# A nanobody against an HTH LytTR-type domain

The target was an HTH LytTR-type domain-containing protein from Eubacteriales.

Target sequence: MTQTSISRRKNTVFFRKDGRIILLDIHDIIYIEHHSRTIFLHTVRGVFLIPYMTLCAIHERLGNDFLCQCHKSYLVNPIYVEQFIRSRNVIILKNYFGNVSVGRHYRKSFLENMHYN

Starting nanobody, numbered sequentially rather than by an antibody scheme: QVQLAETGGGLVQPGGARTLSCAASESVEDMLMMGWYRQAPGKPRELVAEIFGSGYLRYGDSLKGRFTISRDNAANTVNLQMNNLAPEDTALYYCNAMTSVRGKWYLYWGQGTQVTVSS

Here is the predicted structure of the unmutated complex.
Amino acid sequence: MTQTSISRRKNTVFFRKDGRIILLDIHDIIYIEHHSRTIFLHTVRGVFLIPYMTLCAIHERLGNDFLCQCHKSYLVNPIYVEQFIRSRNVIILKNYFGNVSVGRHYRKSFLENMHYN
Amino acid sequence: QVQLAETGGGLVQPGGARTLSCAASESVEDMLMMGWYRQAPGKPRELVAEIFGSGYLRYGDSLKGRFTISRDNAANTVNLQMNNLAPEDTALYYCNAMTSVRGKWYLYWGQGTQVTVSS
């Protein structure tokens, strides 16, 4: 049985899988994706999977102070937002880390929470 | 409200070195991220360096190895050490900083300091 868990203390995130522990800083987390009942934790060090965890649960577990929900299936770390393309509802991430969709029901709150000059 | 003030610009000879400093009106230790960007005439603004609250560093692709960003908590500044400067490094250099307050994120910019590398 694969045992995977995630926890946080201060700025350190503890990712545990089958007896191994990986330490991540919250500033290394780029965005979090949920699909197929699995959390995909996208970080500067790669993607870490957490089966059978919801987006709401991981957001609560990791905290609201560095992750902003922008889609029913996505949380983004605003320090990695390079650009928001309004016509396509898409966030372009820094360092070619990809794109993240902004859901229509999240667009207003996302924009109200981002005071980028 | 965060105010940022860049200093250290000026005229530099090719091959020379210079340190830019960004003073902040709030504690630099409390920023999620601070960074340096530059803009040469007729070109888009580009990343020079960023330092995240954790100390994680990010550099522009063409600048790696010549420029070093650091945080000086005692002086309450973020500094950019620039070495082996060339005419293509001539630009207006801007400091920025990101904070968050109660689920809102704010990005602030300084006025910029000019670095001119003589040809």

Every structure and every effect on binding described here came from computation, not from experiment.

## The surface around Ile79 and its margins

The first mutant carried phenylalanine in place of Met98, a CDR3 residue that rested against the target's Pro78, Ile79 and Tyr116. The predicted consequence was weaker binding. The ring reached the same partners, so a rigid aromatic group probably fitted among them less comfortably than flexible methionine.

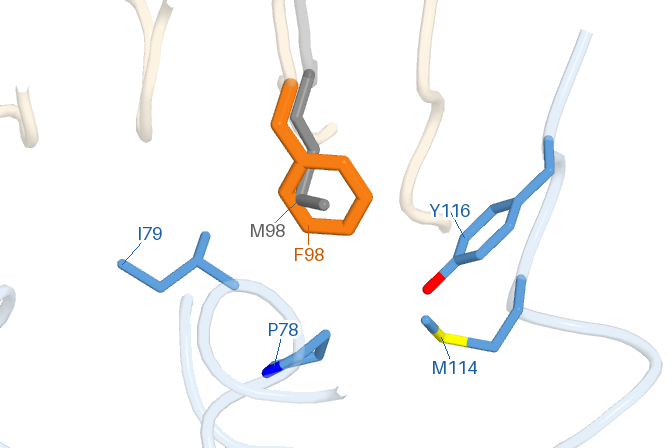
Phenylalanine in place of Met98 near Pro78, Ile79 and Tyr116, with the old side chain gray, the new one orange and target residues blue. Here and below, any dashes link polar atoms that lie close in one sampled model; the text follows the consensus of the predictions, so the two can differ.

Threonine in place of Leu32 in CDR1 came with glutamine in place of Ser54 in CDR2. The leucine had touched the target's Ile79, and the serine its Asp25 and His27. Together the mutations impaired modelled binding. Thr32 only grazed His27 and Ile79, and Gln54 only grazed Asp25 and His27, so loosening at either site could have been responsible.

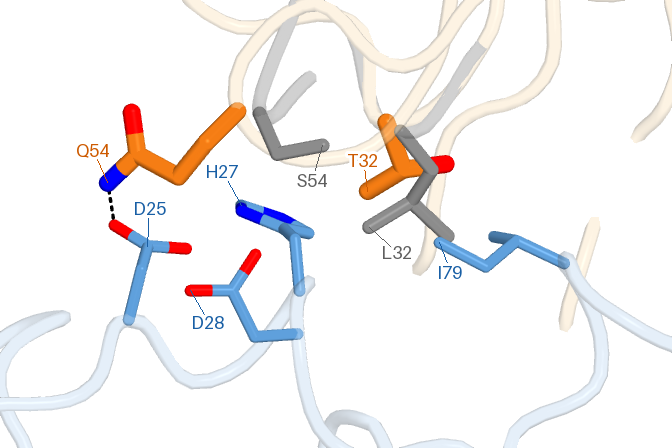
Threonine in place of Leu32 and glutamine in place of Ser54 near target Asp25, His27 and Ile79, with the old binder laid onto the new pose.

Tyrosine was tried in place of Ser100, a CDR3 residue in marginal contact with the target's Asp65. The model suggested that this severely hindered recognition. No reliable binding arrangement emerged, leaving it a conjecture that the ring was too bulky.

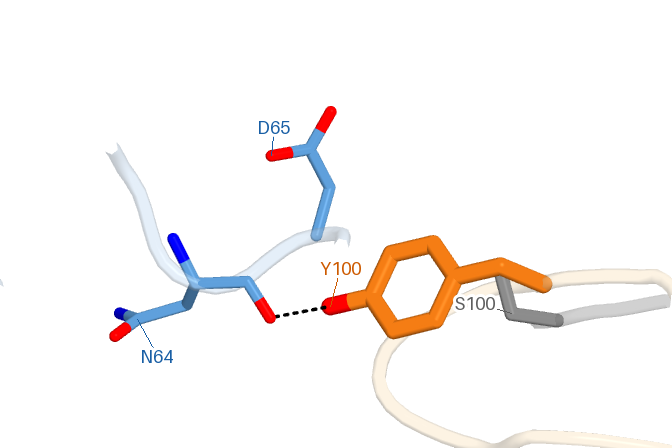
Tyrosine in place of Ser100 near target Asn64 and Asp65.

Another mutant had tyrosine in place of Arg58 in CDR2. The arginine lay against the target's Lys94, despite their like charges, and both touched and hydrogen-bonded to Asn95. This mutant was computed to be inferior to the parent. Tyrosine kept both neighbors and bonded to the Asn95 backbone, so removing the apparent repulsion was evidently not enough.

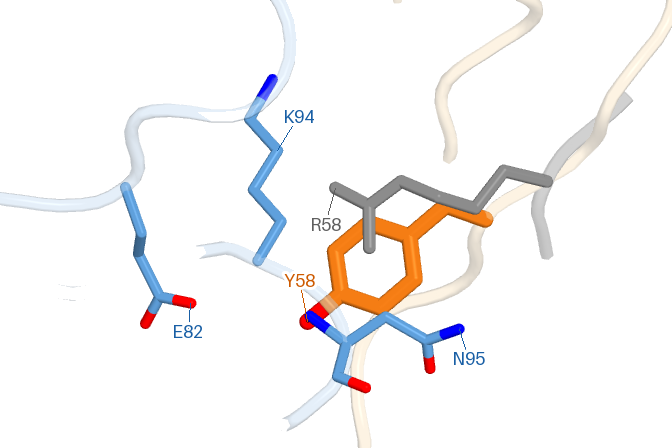
Tyrosine in place of Arg58 near target Glu82, Lys94 and Asn95.

Tryptophan in place of Leu32, the neighbor of target Ile79, was combined with threonine in place of Ser54, beside target Asp25 and His27. Predicted binding worsened. Trp32 reached Ile26 and Phe66 as well as Ile79, and Thr54 traded Asp25 for Asn11. Elsewhere, the binder's Arg58 lost its packing against Asn95, and Trp105 its packing against Asn113, suggesting that the added bulk disturbed distant contacts.

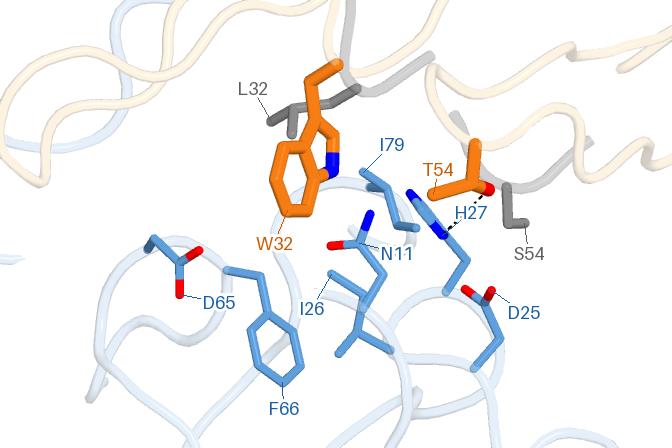
Tryptophan in place of Leu32 and threonine in place of Ser54 near target Asn11, His27, Phe66 and Ile79.

## Trp105 and the neighboring loops

Phenylalanine in place of Trp105 accompanied aspartate in place of Ser54, again beside target Asp25 and His27. The CDR3 tryptophan had nestled among the target's Phe66, Leu67, Cys68, Pro78, Asn113 and Met114, its backbone bonded to those of Asn113 and His115. The pair greatly impaired computed binding. Phe105 kept the backbone bonds but packed only against Pro78 and Met114, Asp54 hydrogen-bonded to Asn11, and the nanobody shifted. Both the smaller ring and an acid placed near Asp25 may have contributed.

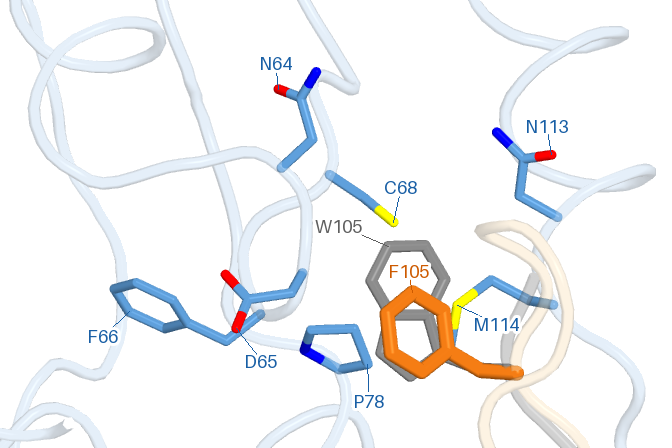
Phenylalanine in place of Trp105 near target Phe66, Cys68, Pro78 and Met114.

Valine in place of Trp105 altered that same extensive contact on its own. The model indicated poorer recognition. The backbone bonds survived, but packing again shrank to the target's Pro78 and Met114, and new contacts from the binder's Leu32 and Ser100 to Phe66 did not compensate. The site appeared to need the broad surface of an indole.

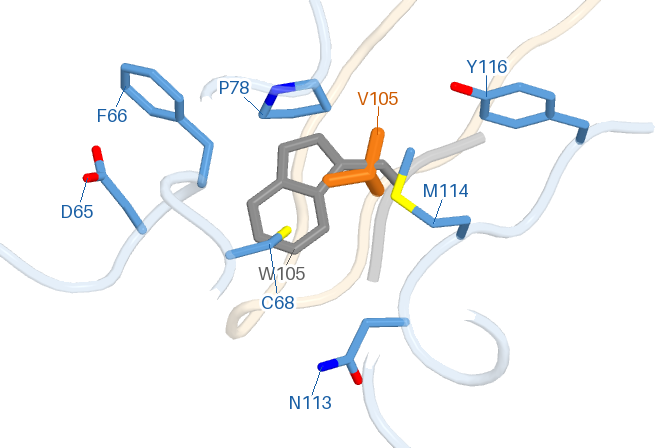
Valine in place of Trp105 near target Phe66, Cys68, Pro78 and Met114.

Phenylalanine in place of Leu32 changed the CDR1 contact with target Ile79. This mutant was expected to bind less well than the parent. The ring added His27 and Phe66, but the nanobody moved: its Phe52 left Tyr80, and its Ser54 left Asp25 and His27. Although contacts formed elsewhere, a large side chain here seemed to unseat CDR2.

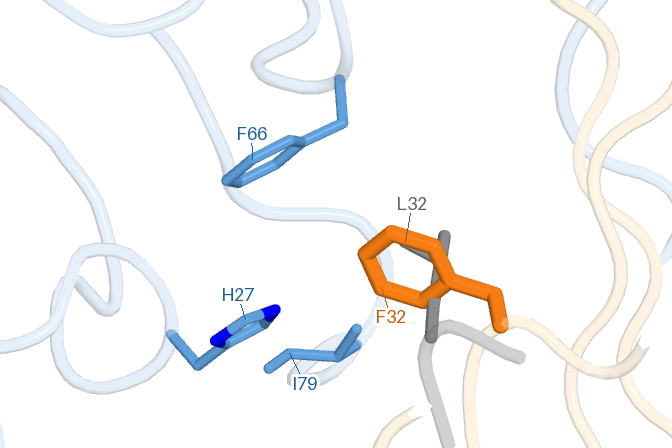
Phenylalanine in place of Leu32 near target His27, Phe66 and Ile79.

Serine was introduced in place of Asp30, a CDR1 residue with no persistent partner on the target. Predicted binding held about level, and the mutation was not retained. Serine found no partner either, as would be expected outside the interface.

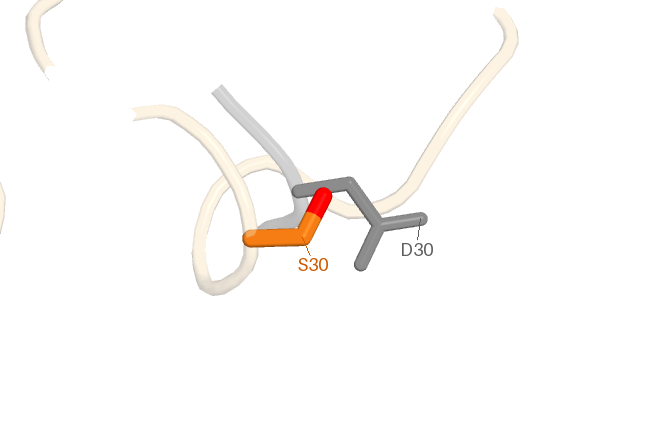
Serine in place of Asp30, with no target residue near enough to be drawn.

Leucine in place of Met98 revisited the contact with target Pro78, Ile79 and Tyr116. It weakened modelled binding. Leucine kept Ile79 and Tyr116 but lost Pro78. Since phenylalanine had also fallen short, the site probably favored a long, pliable, unbranched chain over hydrophobicity alone.

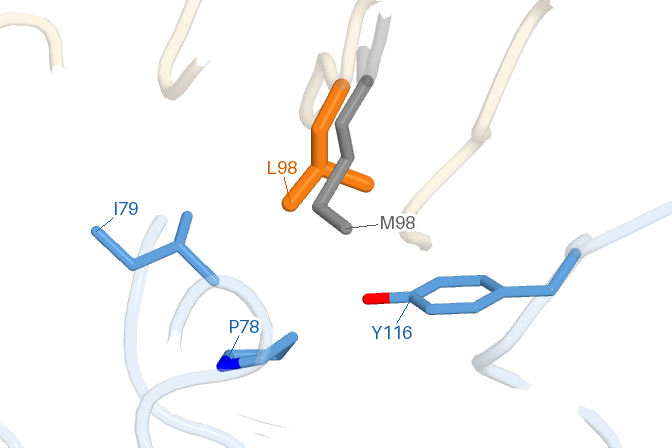
Leucine in place of Met98 near target Pro78, Ile79 and Tyr116.

## His27 and Tyr80

Asparagine in place of Leu32 was paired with glutamine in place of Tyr56 in CDR2. The leucine had rested on target Ile79, while the tyrosine only skimmed Asp28, Val44, Tyr80 and Asn95. The model suggested enhanced recognition, and this mutant became the parent. Asn32 touched and hydrogen-bonded to His27, which the binder's Ser54 no longer packed against, and Gln56 hydrogen-bonded to Tyr80. Amides plausibly suited these polar rings, although the result could not apportion the credit.

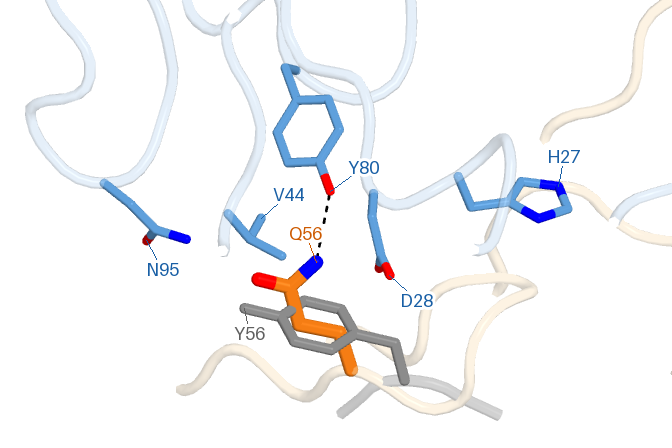
Glutamine in place of Tyr56 near target His27, Asp28, Tyr80 and Asn95.

Next came asparagine in place of Gly53, a CDR2 residue that brushed the target's His27. The mutant was computed to be far inferior to its new parent. Asn53 made only faint contact with Asn11 and His27. Meanwhile, the binder's Asn32 stopped packing against His27, and its Ser54 and Gln56 lost hydrogen bonds to Asp28 and Tyr80, respectively. The loop probably depended on glycine's small size or backbone freedom.

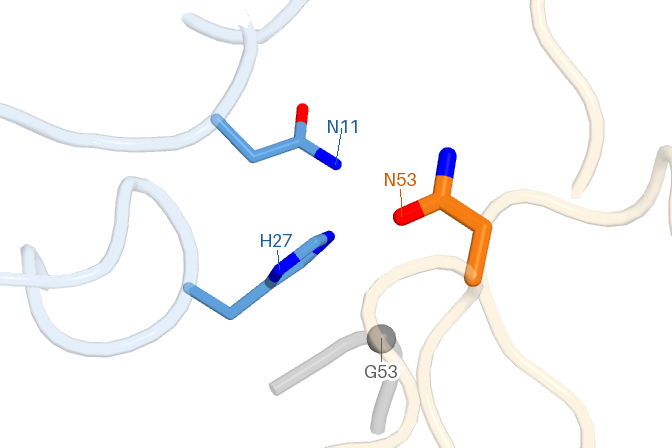
Asparagine in place of Gly53 near target Asn11 and His27.

## The flanks at Tyr116 and Lys94

Isoleucine was put in place of Leu107, a CDR3 residue that leaned on the target's Tyr116 and formed backbone hydrogen bonds with His115 and Asn117. Predicted binding worsened sharply. The local contacts survived and offered no explanation, but the binder's Asn32 lost His27 and its Phe52 lost Tyr80, while other contacts appeared. Branching next to the backbone may have altered how the whole nanobody sat.

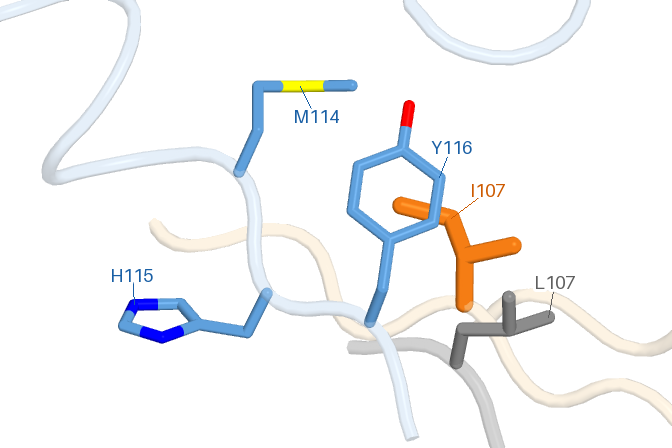
Isoleucine in place of Leu107 near target Met114, His115 and Tyr116.

Tryptophan was then tried in place of Arg58, which in this parent formed a salt bridge with target Glu82 besides engaging Lys94 and Asn95. It left modelled binding essentially unmoved, and arginine was kept. The indole spread over Tyr80, Lys94, Asn95 and Phe97, but the salt bridge vanished, as did the hydrogen bonds from the binder's Ser54 and Gln56. Broader packing, which tyrosine had not achieved, and a new bond from binder Asp61 to target Tyr96 apparently offset those losses.

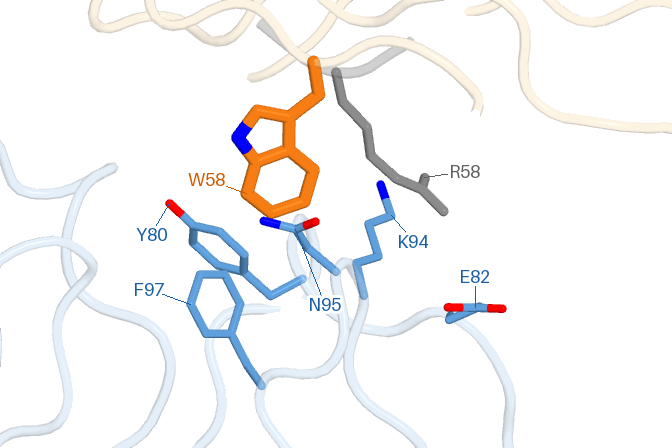
Tryptophan in place of Arg58 near target Tyr80, Glu82, Lys94, Asn95 and Phe97.

Proline in place of Leu107 returned to the residue that touched target Tyr116 and paired with the His115 and Asn117 backbone. The model pointed to a severe loss of recognition and gave no dependable complex. Proline lacks an amide hydrogen and constrains the chain, which probably disrupted the pairing. As isoleucine had shown, however, the pairing alone was not sufficient.

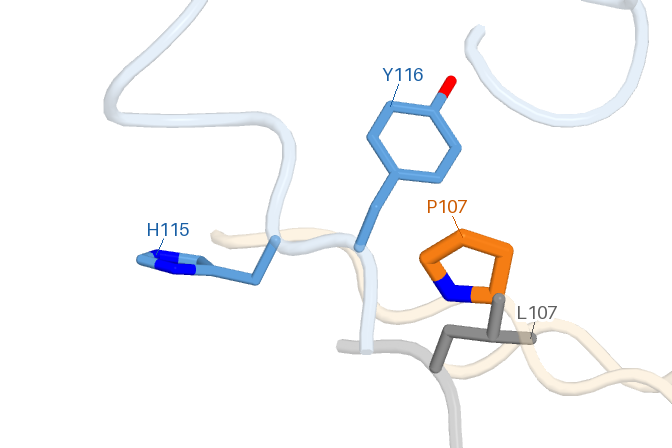
Proline in place of Leu107 near target His115 and Tyr116.

## CDR1 and the tip of CDR3

A further mutant carried leucine in place of Met33, a CDR1 residue lying against the target's Ile79. It was predicted to be superior to the parent and was carried forward. Leucine touched the same residue, and the binder's Ser54 lost its bond to Asp28, so the contacts did not explain the gain. A less flexible side chain may have been cheaper to immobilize.

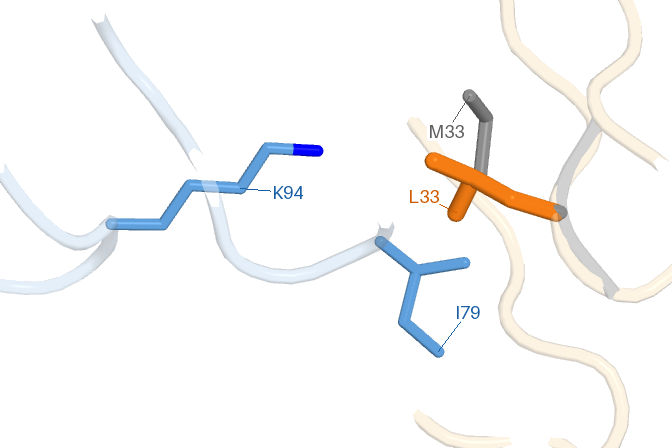
Leucine in place of Met33 near target Ile79 and Lys94.

Glutamine was introduced in place of Lys104, a CDR3 residue that hydrogen-bonded to target Asn113 and lay against His115. Computed binding improved, making this mutant the parent. Gln104 hydrogen-bonded to both residues and packed against Asn113. The binder's Met98 regained contact with Tyr116, although Leu107 lost its backbone bond to Asn117. An amide, able both to donate and to accept hydrogen bonds, probably matched this polar edge better than lysine.

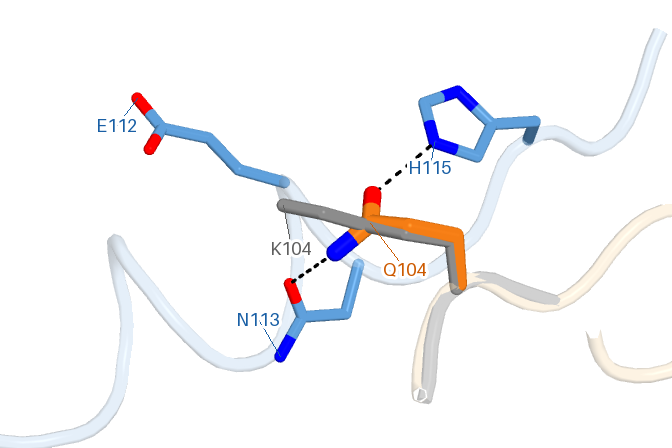
Glutamine in place of Lys104 near target Glu112, Asn113 and His115.

Leucine in place of Asn32 restored the starting residue where asparagine had touched and hydrogen-bonded to target His27. The reversion impaired predicted binding. Leucine returned to Ile79, and the binder's Ser54 resumed packing against His27. This isolated a contribution from Asn32, most likely its hydrogen bond, which none of the other residues tried there had made.

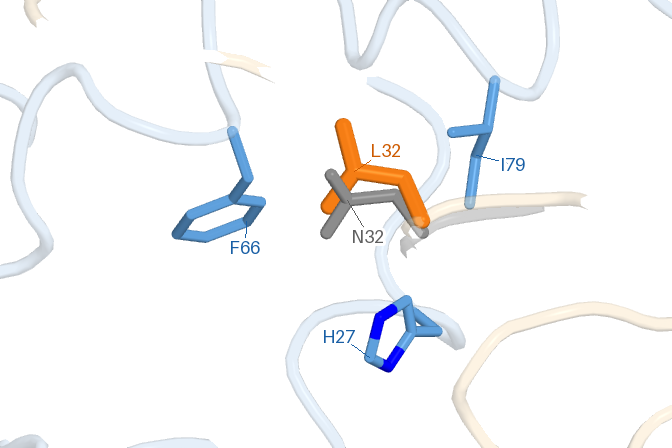
Leucine in place of Asn32 near target His27, Phe66 and Ile79.

Aspartate was put in place of Gly103, whose CDR3 backbone hydrogen-bonded to that of target Asp65. The model suggested greatly hindered recognition. Asp103 lay against Asn64 and the bond to Asp65 disappeared, as did the contact between binder Met98 and target Tyr116. Contacts regained by Trp105 and Leu107 did not compensate. The loop may have required glycine's geometry, and a carboxylate near Asp65 could have added repulsion.

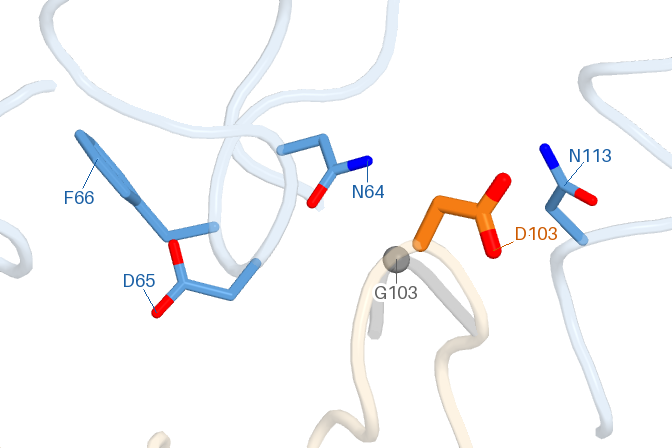
Aspartate in place of Gly103 near target Asn64, Asp65 and Phe66.

## The assembled interface

The best design carried asparagine in place of Leu32, leucine in place of Met33, glutamine in place of Tyr56 and glutamine in place of Lys104. It was predicted to bind far better than the starting nanobody, with a confidently modelled interface.

Final sequence: QVQLAETGGGLVQPGGARTLSCAASESVEDMNLMGWYRQAPGKPRELVAEIFGSGQLRYGDSLKGRFTISRDNAANTVNLQMNNLAPEDTALYYCNAMTSVRGQWYLYWGQGTQVTVSS

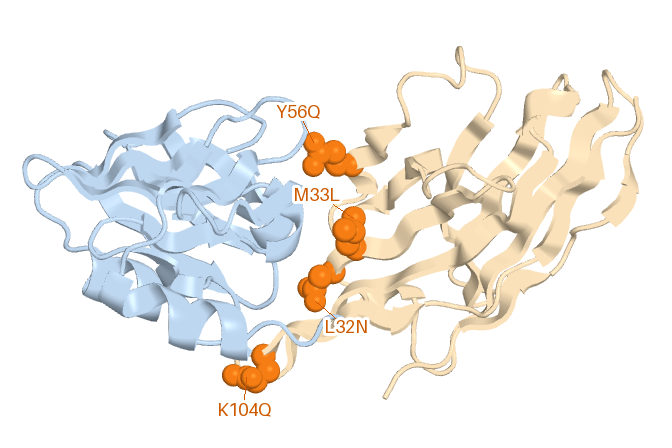
The whole final complex, with the target pale blue, the binder pale orange and the side chains that differ from the start as orange spheres.

The predictions favored a closely fitted hydrophobic center. The binder's Leu33, Phe52, Met98 and Trp105 surrounded the target's Ile79, with pliable methionine preferred at position 98 and a large indole at 105, where it also covered Phe66, Pro78 and Met114. Backbone pairing joined binder Gly103 to target Asp65, Trp105 to Asn113 and His115, and Leu107 to His115, with the leucine's side chain on Tyr116.

At the rim, the predictions favored neutral amides: Asn32 for the target's His27, Gln104 for Asn113 and His115, and Gln56 for Tyr80, although the last was never tested alone. The binder's Glu50 and Arg58 formed salt bridges with Lys94 and Glu82, respectively, with tryptophan a comparable alternative at 58.

The predictions disfavored aromatic residues at binder positions 32, 98 and 100, a smaller residue at 105, isoleucine or proline at 107, and the side chains tried in place of Gly53 and Gly103. Extra contact at one site often came at the expense of the fit elsewhere.